Our target is a DUF5085 domain-containing protein from Staphylococcaceae, possibly a single domain of it: MELGMLIMPYCVKITYEIDENDDWLEGLDTINDFFMDKDIYPTGPIVFQRKSIGLGEFKYTAYISLNNELQDIPELNIEYIDVLEVGPTLSEKCFDEEEFEQVYRQIETAAKDNDISIKDEPYYHVMVDYFGGTAFEIYAQLEVNDGEVNE

We start from this 92-residue minibinder: NRVIDVFRRRIHEAMAEASRKGKRNATVRLLFSEEDFFALTDEDYDELREIAREAVRAFGYDPGRVAVAPLIMRGGSGPAYFLTVYMLIRPR

Folding the sequences together gives this model.
Amino acid sequence: MELGMLIMPYCVKITYEIDENDDWLEGLDTINDFFMDKDIYPTGPIVFQRKSIGLGEFKYTAYISLNNELQDIPELNIEYIDVLEVGPTLSEKCFDEEEFEQVYRQIETAAKDNDISIKDEPYYHVMVDYFGGTAFEIYAQLEVNDGEVNE
Amino acid sequence: NRVIDVFRRRIHEAMAEASRKGKRNATVRLLFSEEDFFALTDEDYDELREIAREAVRAFGYDPGRVAVAPLIMRGGSGPAYFLTVYMLIRPR
């Protein structure tokens, strides 16, 4: 459990919807093809938020750091931002998508135990590739009280 | 070089998946320690680019753009160091 921030520069923000049974990474494949045509490629990890929209469907917002600027493409729900900046945060490692809900509860318990409030918004998930596989780091943005955030 | 050996394996795995799925590109991105990240030399970057080109050819394709891109970002309590290998895949 870490107190900190999440800051990633030169991002594109992409919103898309998928069925909960589908691979959410495959939702990015079409957009990757679009980047190829513009000589644009990712330079860092994928960061995403997800929100249930009912009926077994999820809305994903993905943030991907790029080698260059991109103009907004509203018809594809693509927005270029200079920086993704989230914080202050509580964060925790998660080793499997099936454990997301358990890790959310761990973060919420840690916040409650320290009298810290979490903003009511979807958490950020950093997809982290390790030599032995893939894991996630889950970030909850904290509510900022006037001039104070607990350590 | 242990970093190079890990990337060689991961690049091969990424190409195998891309070939199976008919993708037009493949990407490998890995998190590094500060020590390993800043120990990378220009020669290491050149070697990674050539490893990526060789992998594209080994699966029966022609390589297009190949890039090796560092990123330093902030995550958790401190900096996080990522290296990305990107491979554009073209039919022969």

Let's walk through the site. The binder's three strands lie across a target loop running from Tyr41 to Pro45, and strand 2 pairs with the backbone of target Ile7. The binder's first helix and strand 1 reach target Val128 to Tyr130, while its Lys23, Arg24 and Arg65 form salt bridges with target Asp29, Asp37 and Asp39. Every structure and binding effect here is computed rather than measured. We compare each variant with the working design, meaning the best one up to that point.

## Variant 1: F32L and R74I

We begin with F32L and R74I, and the predicted effect is strongly positive. On binder strand 2, Ile74 keeps arginine's backbone hydrogen bond and packing with target Ile7 and adds contact with Met5. A branched, nonpolar side chain plausibly suits both the strand and these neighbours. Binder loop position 32 has no consistent contact before or after, though we cannot separate the two contributions. Both replacements enter the working design.

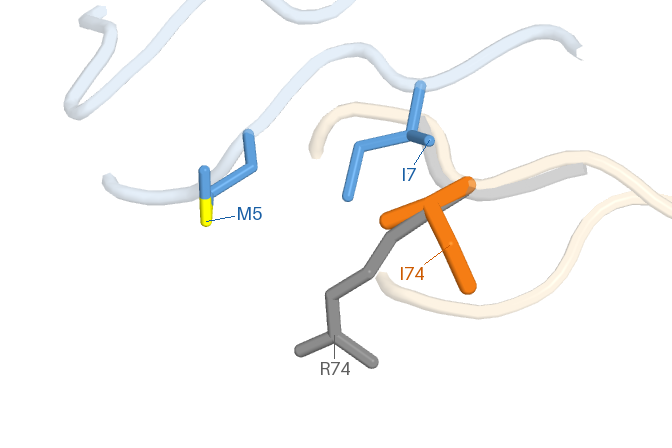
R74I beside target Met5 and Ile7, with the old side chain gray, the new one orange and target residues blue. Dashes in these pictures mark polar contacts in a single prediction; the text follows the consensus of the predictions, so the two can differ.

## Variant 2: A67L and G76P

For A67L with G76P, the predicted effect is strongly negative. Binder Ala67, on strand 2, rests against target Tyr41, and the loop backbone at Gly76 hydrogen-bonds to target Tyr139. The variant cannot be placed reliably on the target, so crowding by leucine or stiffening by proline is only a guess. We keep neither.

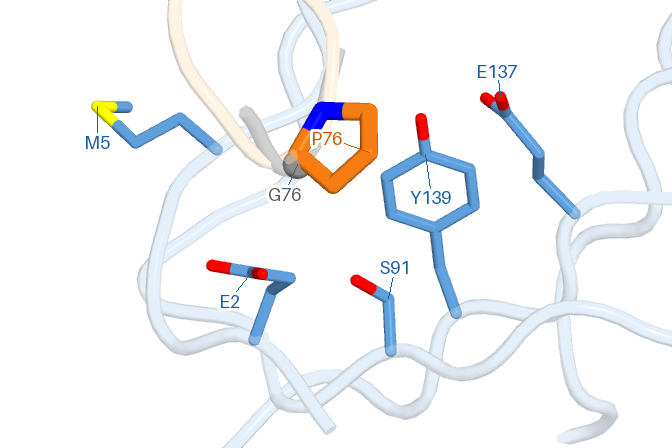
G76P near target Glu2, Met5, Ser91, Glu137 and Tyr139.

## Variant 3: A69G and I74L

Pairing A69G with I74L has a negative predicted effect. Both lie on binder strand 2. Glycine only grazes target Thr43, which alanine's methyl group sat against, and leucine holds target Ile7 but loses Met5. Either loss of packing could be responsible, and the working design stands.

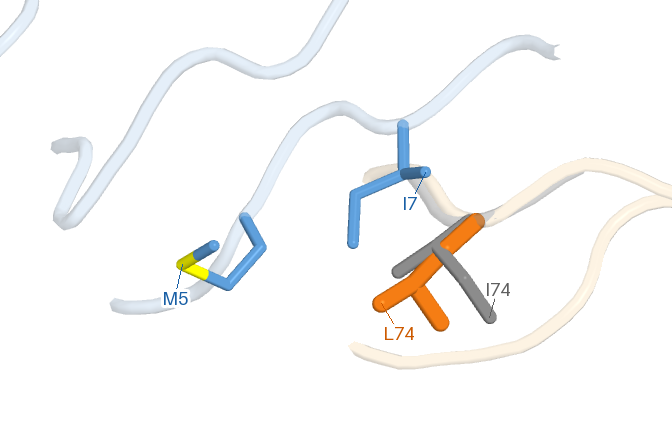
I74L beside target Met5 and Ile7.

## Variant 4: R10F

R10F, on its own, is predicted to be neutral. In the binder's first helix, arginine's hydrogen bond to the backbone of target Tyr130 gives way to aromatic packing against Tyr130 and Phe131. It looks like a roughly even exchange, and Arg10 stays.

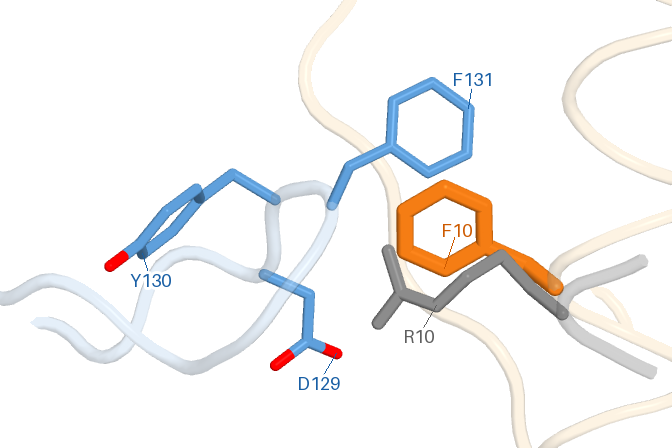
R10F with target Asp129, Tyr130 and Phe131.

## Variant 5: N25H and T84L

Next come N25H and T84L, whose predicted effect is strongly negative. Binder Asn25, on strand 1, only brushes target Asn32, Asp33 and Met36, while binder Thr84, on strand 3, hydrogen-bonds to the backbone of target Thr43. Leucine lacks the hydroxyl for that bond, but with no dependable model of this complex, the cause remains open. Both are dropped.

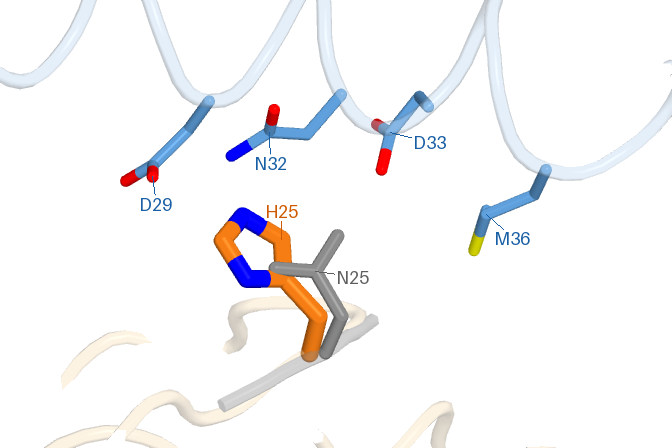
N25H, overlaid on the earlier design's pose, near target Asp29, Asn32, Asp33 and Met36.

## Variant 6: N25H and R65L

Combine N25H with R65L, and the prediction is strongly negative. Leucine cannot make the salt bridge from Arg65, on binder strand 2, to target Asp39. However, the variant's placement is uncertain, and histidine could equally be the problem. We carry neither forward.

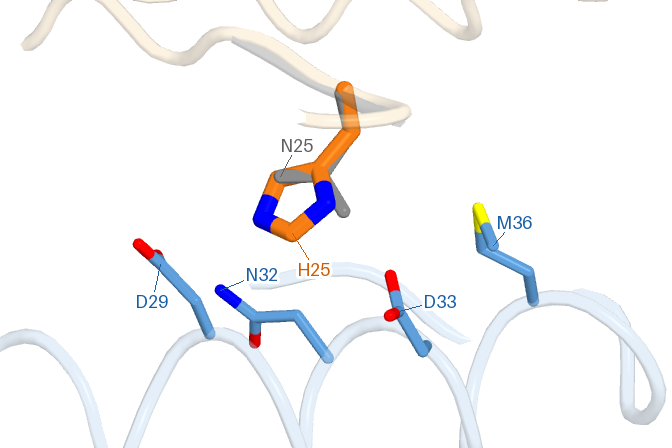
N25H, superimposed on the earlier design's pose, with target Asp29, Asn32, Asp33 and Met36.

## Variant 7: A69E and G75Y

A69E and G75Y together give a large negative predicted effect. Binder Glu69 keeps target Thr43 and reaches Asn67. In the binder's loop, where glycine made little contact, Tyr75 lies against target Val126, Val128, Glu137 and Tyr139 and hydrogen-bonds to Glu137. These added contacts don't explain the result; perhaps the loop needs glycine's flexibility. The working design is unchanged.

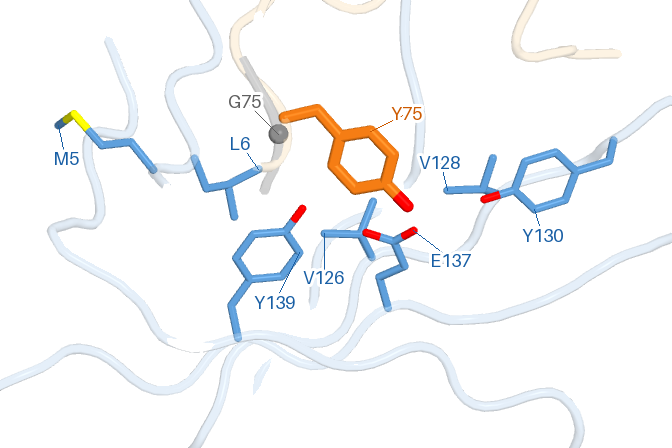
G75Y among target Met5, Val126, Val128, Glu137 and Tyr139.

## Variant 8: N25Y

With N25Y alone, the predicted effect is negative. Tyrosine turns a glancing contact into hydrogen bonds with target Asp29 and Asn32 and packing against Asn32 and Met36. Meanwhile, binder Arg24 loses its packing with target Asp33. The bulky ring may disturb the fit along this target helix, and we keep asparagine.

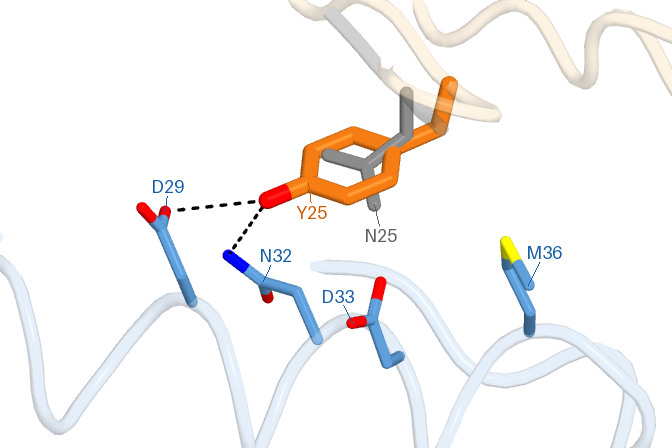
N25Y facing target Asp29, Asn32, Asp33 and Met36.

## Variant 9: A69D

A69D leaves predicted binding about the same. Aspartate retains alanine's contact with target Thr43 and adds packing and a hydrogen bond with Tyr41. The cost of partly burying a charge may cancel that gain. Ala69 remains in the working design.

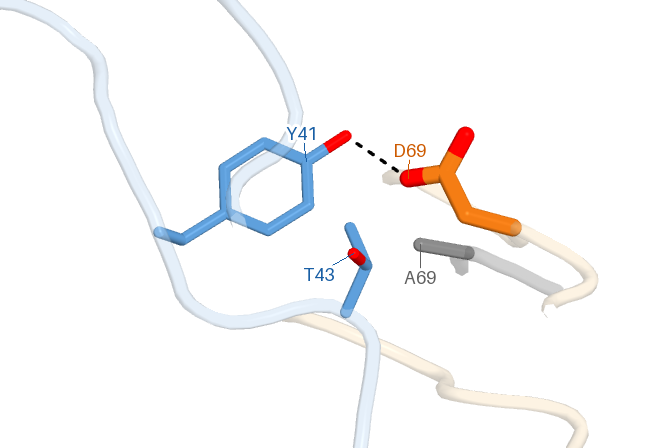
A69D beside target Tyr41 and Thr43.

## Variant 10: N25H and R65M

Now N25H comes with R65M, and the predicted effect is strongly negative. Methionine cannot replace arginine's salt bridge to target Asp39, and no trustworthy bound arrangement emerges. Every variant containing His25 has behaved this way, which casts suspicion on it, but each also removes a polar contact elsewhere. We set both replacements aside.

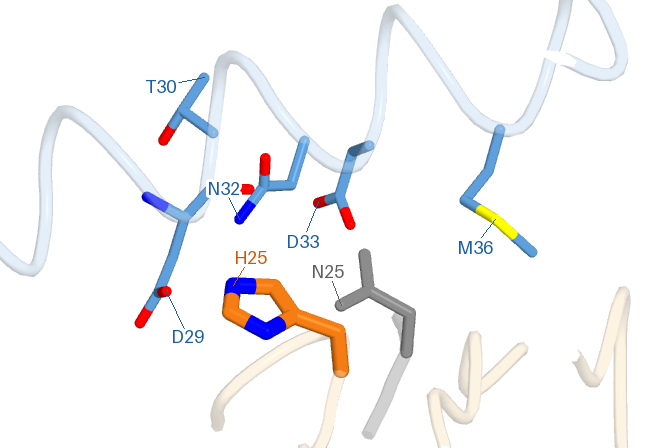
N25H near target Asp29, Thr30, Asn32, Asp33 and Met36.

## Variant 11: R29T

The single replacement R29T has a positive predicted effect. On binder strand 1, threonine stays against target Gly44 and Pro45, giving up arginine's hydrogen bond to the Gly44 backbone and its contact with Ile46. Nearby, binder Thr27 now meets target Pro42. A compact, strand-favoring residue may let the sheet settle more comfortably on this loop. R29T joins the working design.

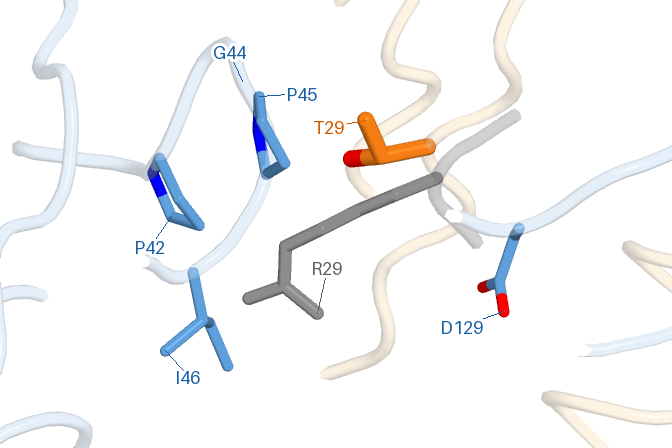
R29T with target Pro42, Gly44, Pro45, Ile46 and Asp129.

## Variant 12: L31P and L88R

For L31P plus L88R, the predicted effect is neutral. On binder strand 1, proline keeps target Val128 but loses leucine's contact with Tyr130 and its backbone hydrogen bond with Asp129. On strand 3, Arg88 lies against target Met36 as leucine did. The contacts don't tell us why the losses cost so little. Neither replacement is retained.

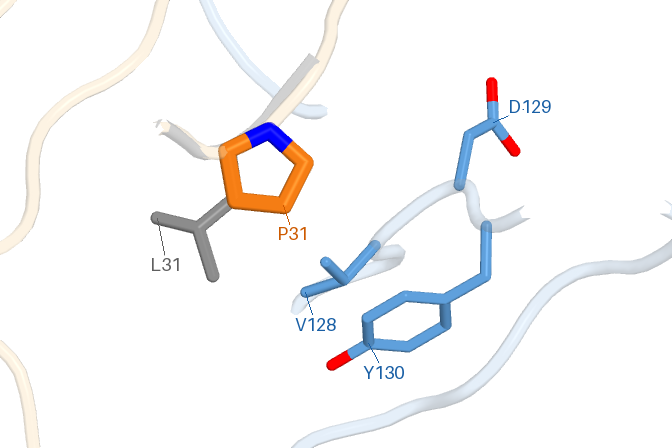
L31P alongside target Val128, Asp129 and Tyr130.

## Variant 13: R10Q and M73E

R10Q with M73E comes out strongly negative in the prediction. Binder Gln10 loses the hydrogen bond to target Tyr130. On strand 2, Met73 nestles against target Met8 and Pro45, whereas glutamate only skims them. Since R10F shed the same hydrogen bond without penalty, a charge at this nonpolar patch is the likelier cause, though it isn't tested alone. We keep the working design.

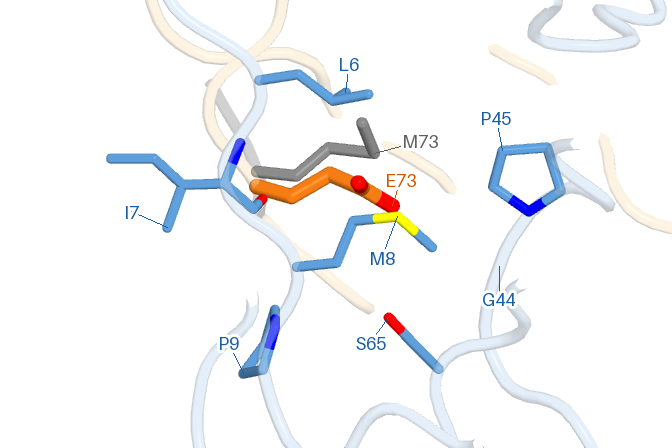
M73E near target Ile7, Met8, Pro9, Pro45 and Ser65.

## Variant 14: G76H and L88E

When G76H and L88E come together, the predicted effect is positive. Binder His76 keeps glycine's backbone hydrogen bond to target Tyr139, contacts Glu2, Ser91, Glu92, Lys93 and Glu137, and adds hydrogen bonds to Ser91 and Glu137. Its polar ring seems suited to this polar surface. Binder Glu88 still touches target Met36, though close to the like charge of Asp39. Binder Asn25 and Arg65 also gain hydrogen bonds, to target Asp33 and Asp39 respectively. Either replacement could be helping, and both go forward.

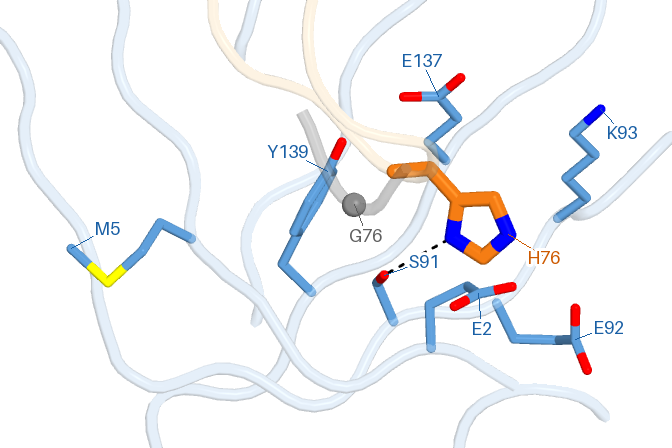
G76H among target Glu2, Ser91, Glu92, Lys93, Glu137 and Tyr139.

## Variant 15: L32F and T84I

The predicted effect of L32F with T84I is negative. Binder Leu32 by now touches target Phe131, and phenylalanine loses that contact. Binder Ile84 sits against target Pro42 and Thr43 but cannot make threonine's hydrogen bonds to the backbone of Thr43 and Gly44. Both losses may matter, and we adopt neither replacement.

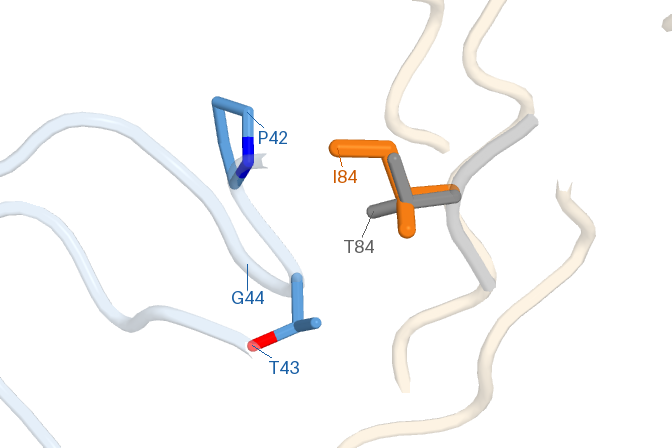
T84I beside target Pro42, Thr43 and Gly44.

## Variant 16: R9E and H76G

Taken together, R9E and H76G are predicted to be neutral. In the binder's first helix, Glu9 loses arginine's hydrogen bond to the backbone of target Phe131. Binder Gly76 retains only its backbone bond to target Tyr139. So histidine's extra contacts appear dispensable here, a caution against crediting it alone for the earlier gain. The working design stays.

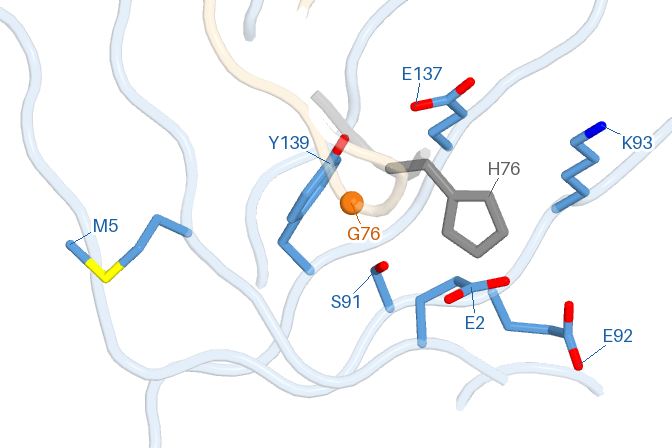
H76G with target Glu2, Ser91, Glu92, Lys93, Glu137 and Tyr139.

## Variant 17: H76Y

H76Y makes essentially no difference to predicted binding. Tyrosine covers the same target surface and keeps the backbone bond to Tyr139, while hydrogen bonds to target Met1 and Glu92 replace those to Ser91 and Glu137. Either ring seems to fit, and we stay with histidine.

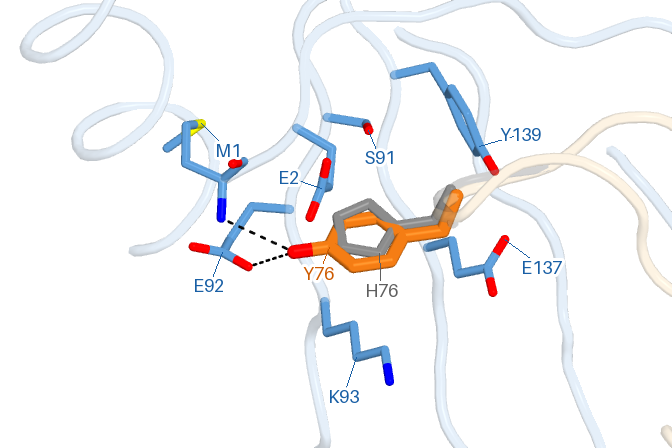
H76Y near target Met1, Glu2, Ser91, Glu92, Lys93, Glu137 and Tyr139.

## Variant 18: L31F and A69R

With L31F and A69R, the predicted effect is neutral. Binder Phe31 preserves leucine's packing against target Val128 and Tyr130 and its backbone pairing with Asp129. Binder Arg69 keeps target Thr43, reaches Asn67 and hydrogen-bonds to Tyr41. There is apparently room for both larger side chains, but neither is carried forward.

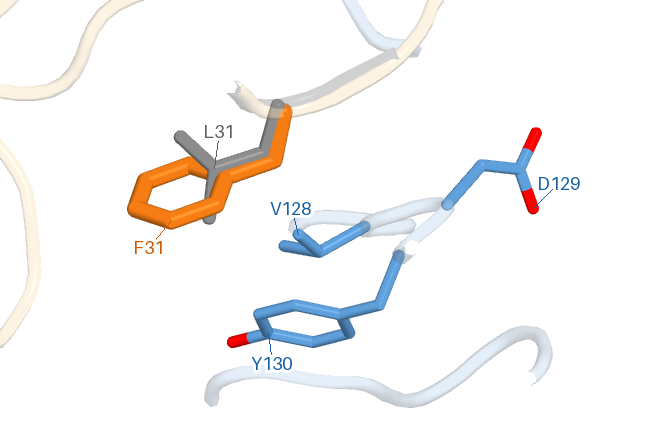
L31F alongside target Val128, Asp129 and Tyr130.

## What this target wants

The best design overall carries R29T, F32L, R74I, G76H and L88E, with a strongly positive predicted effect relative to the start. Here is its sequence: NRVIDVFRRRIHEAMAEASRKGKRNATVTLLLSEEDFFALTDEDYDELREIAREAVRAFGYDPGRVAVAPLIMIGHSGPAYFLTVYMEIRPR

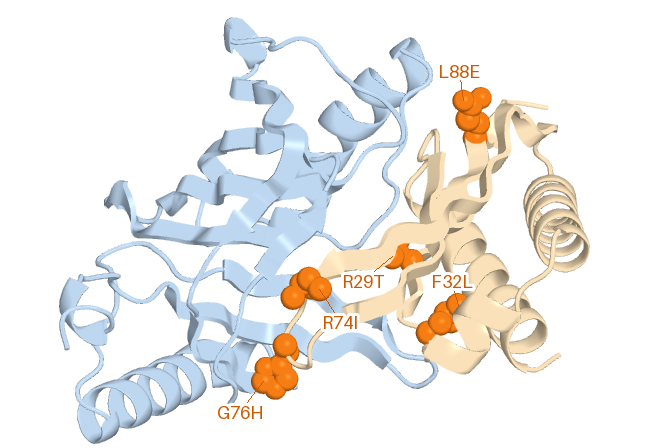
The whole final complex, with the target pale blue, the binder pale orange and side chains that differ from the start as orange spheres.

So what do the predictions favor? First, a nonpolar stretch on binder strand 2: Leu71 and Met73 against target Met8, and Ile74 covering target Met5 and Ile7 while pairing with the Ile7 backbone. Second, compact side chains over the target's Pro42 to Pro45 loop, with binder Thr29 supplying packing and Thr84 a hydroxyl for the target backbone. Beside these, binder leucines 30 to 32 meet target Val128 to Phe131, and basic residues and a small polar Asn25 face the target's acidic helix.

The predictions are more permissive at binder positions 31 and 88, and they tolerate phenylalanine at 10, aspartate or arginine at 69, and histidine, tyrosine or glycine at 76. They disfavor tyrosine at 25. On the less certain evidence of paired replacements, they also argue against histidine at 25, a charge at 73, nonpolar residues at 65 or 84, and the combinations A67L with G76P and A69E with G75Y. Extra contacts alone are a poor guide: the predictions favor side chains whose size and polarity match the patch they face.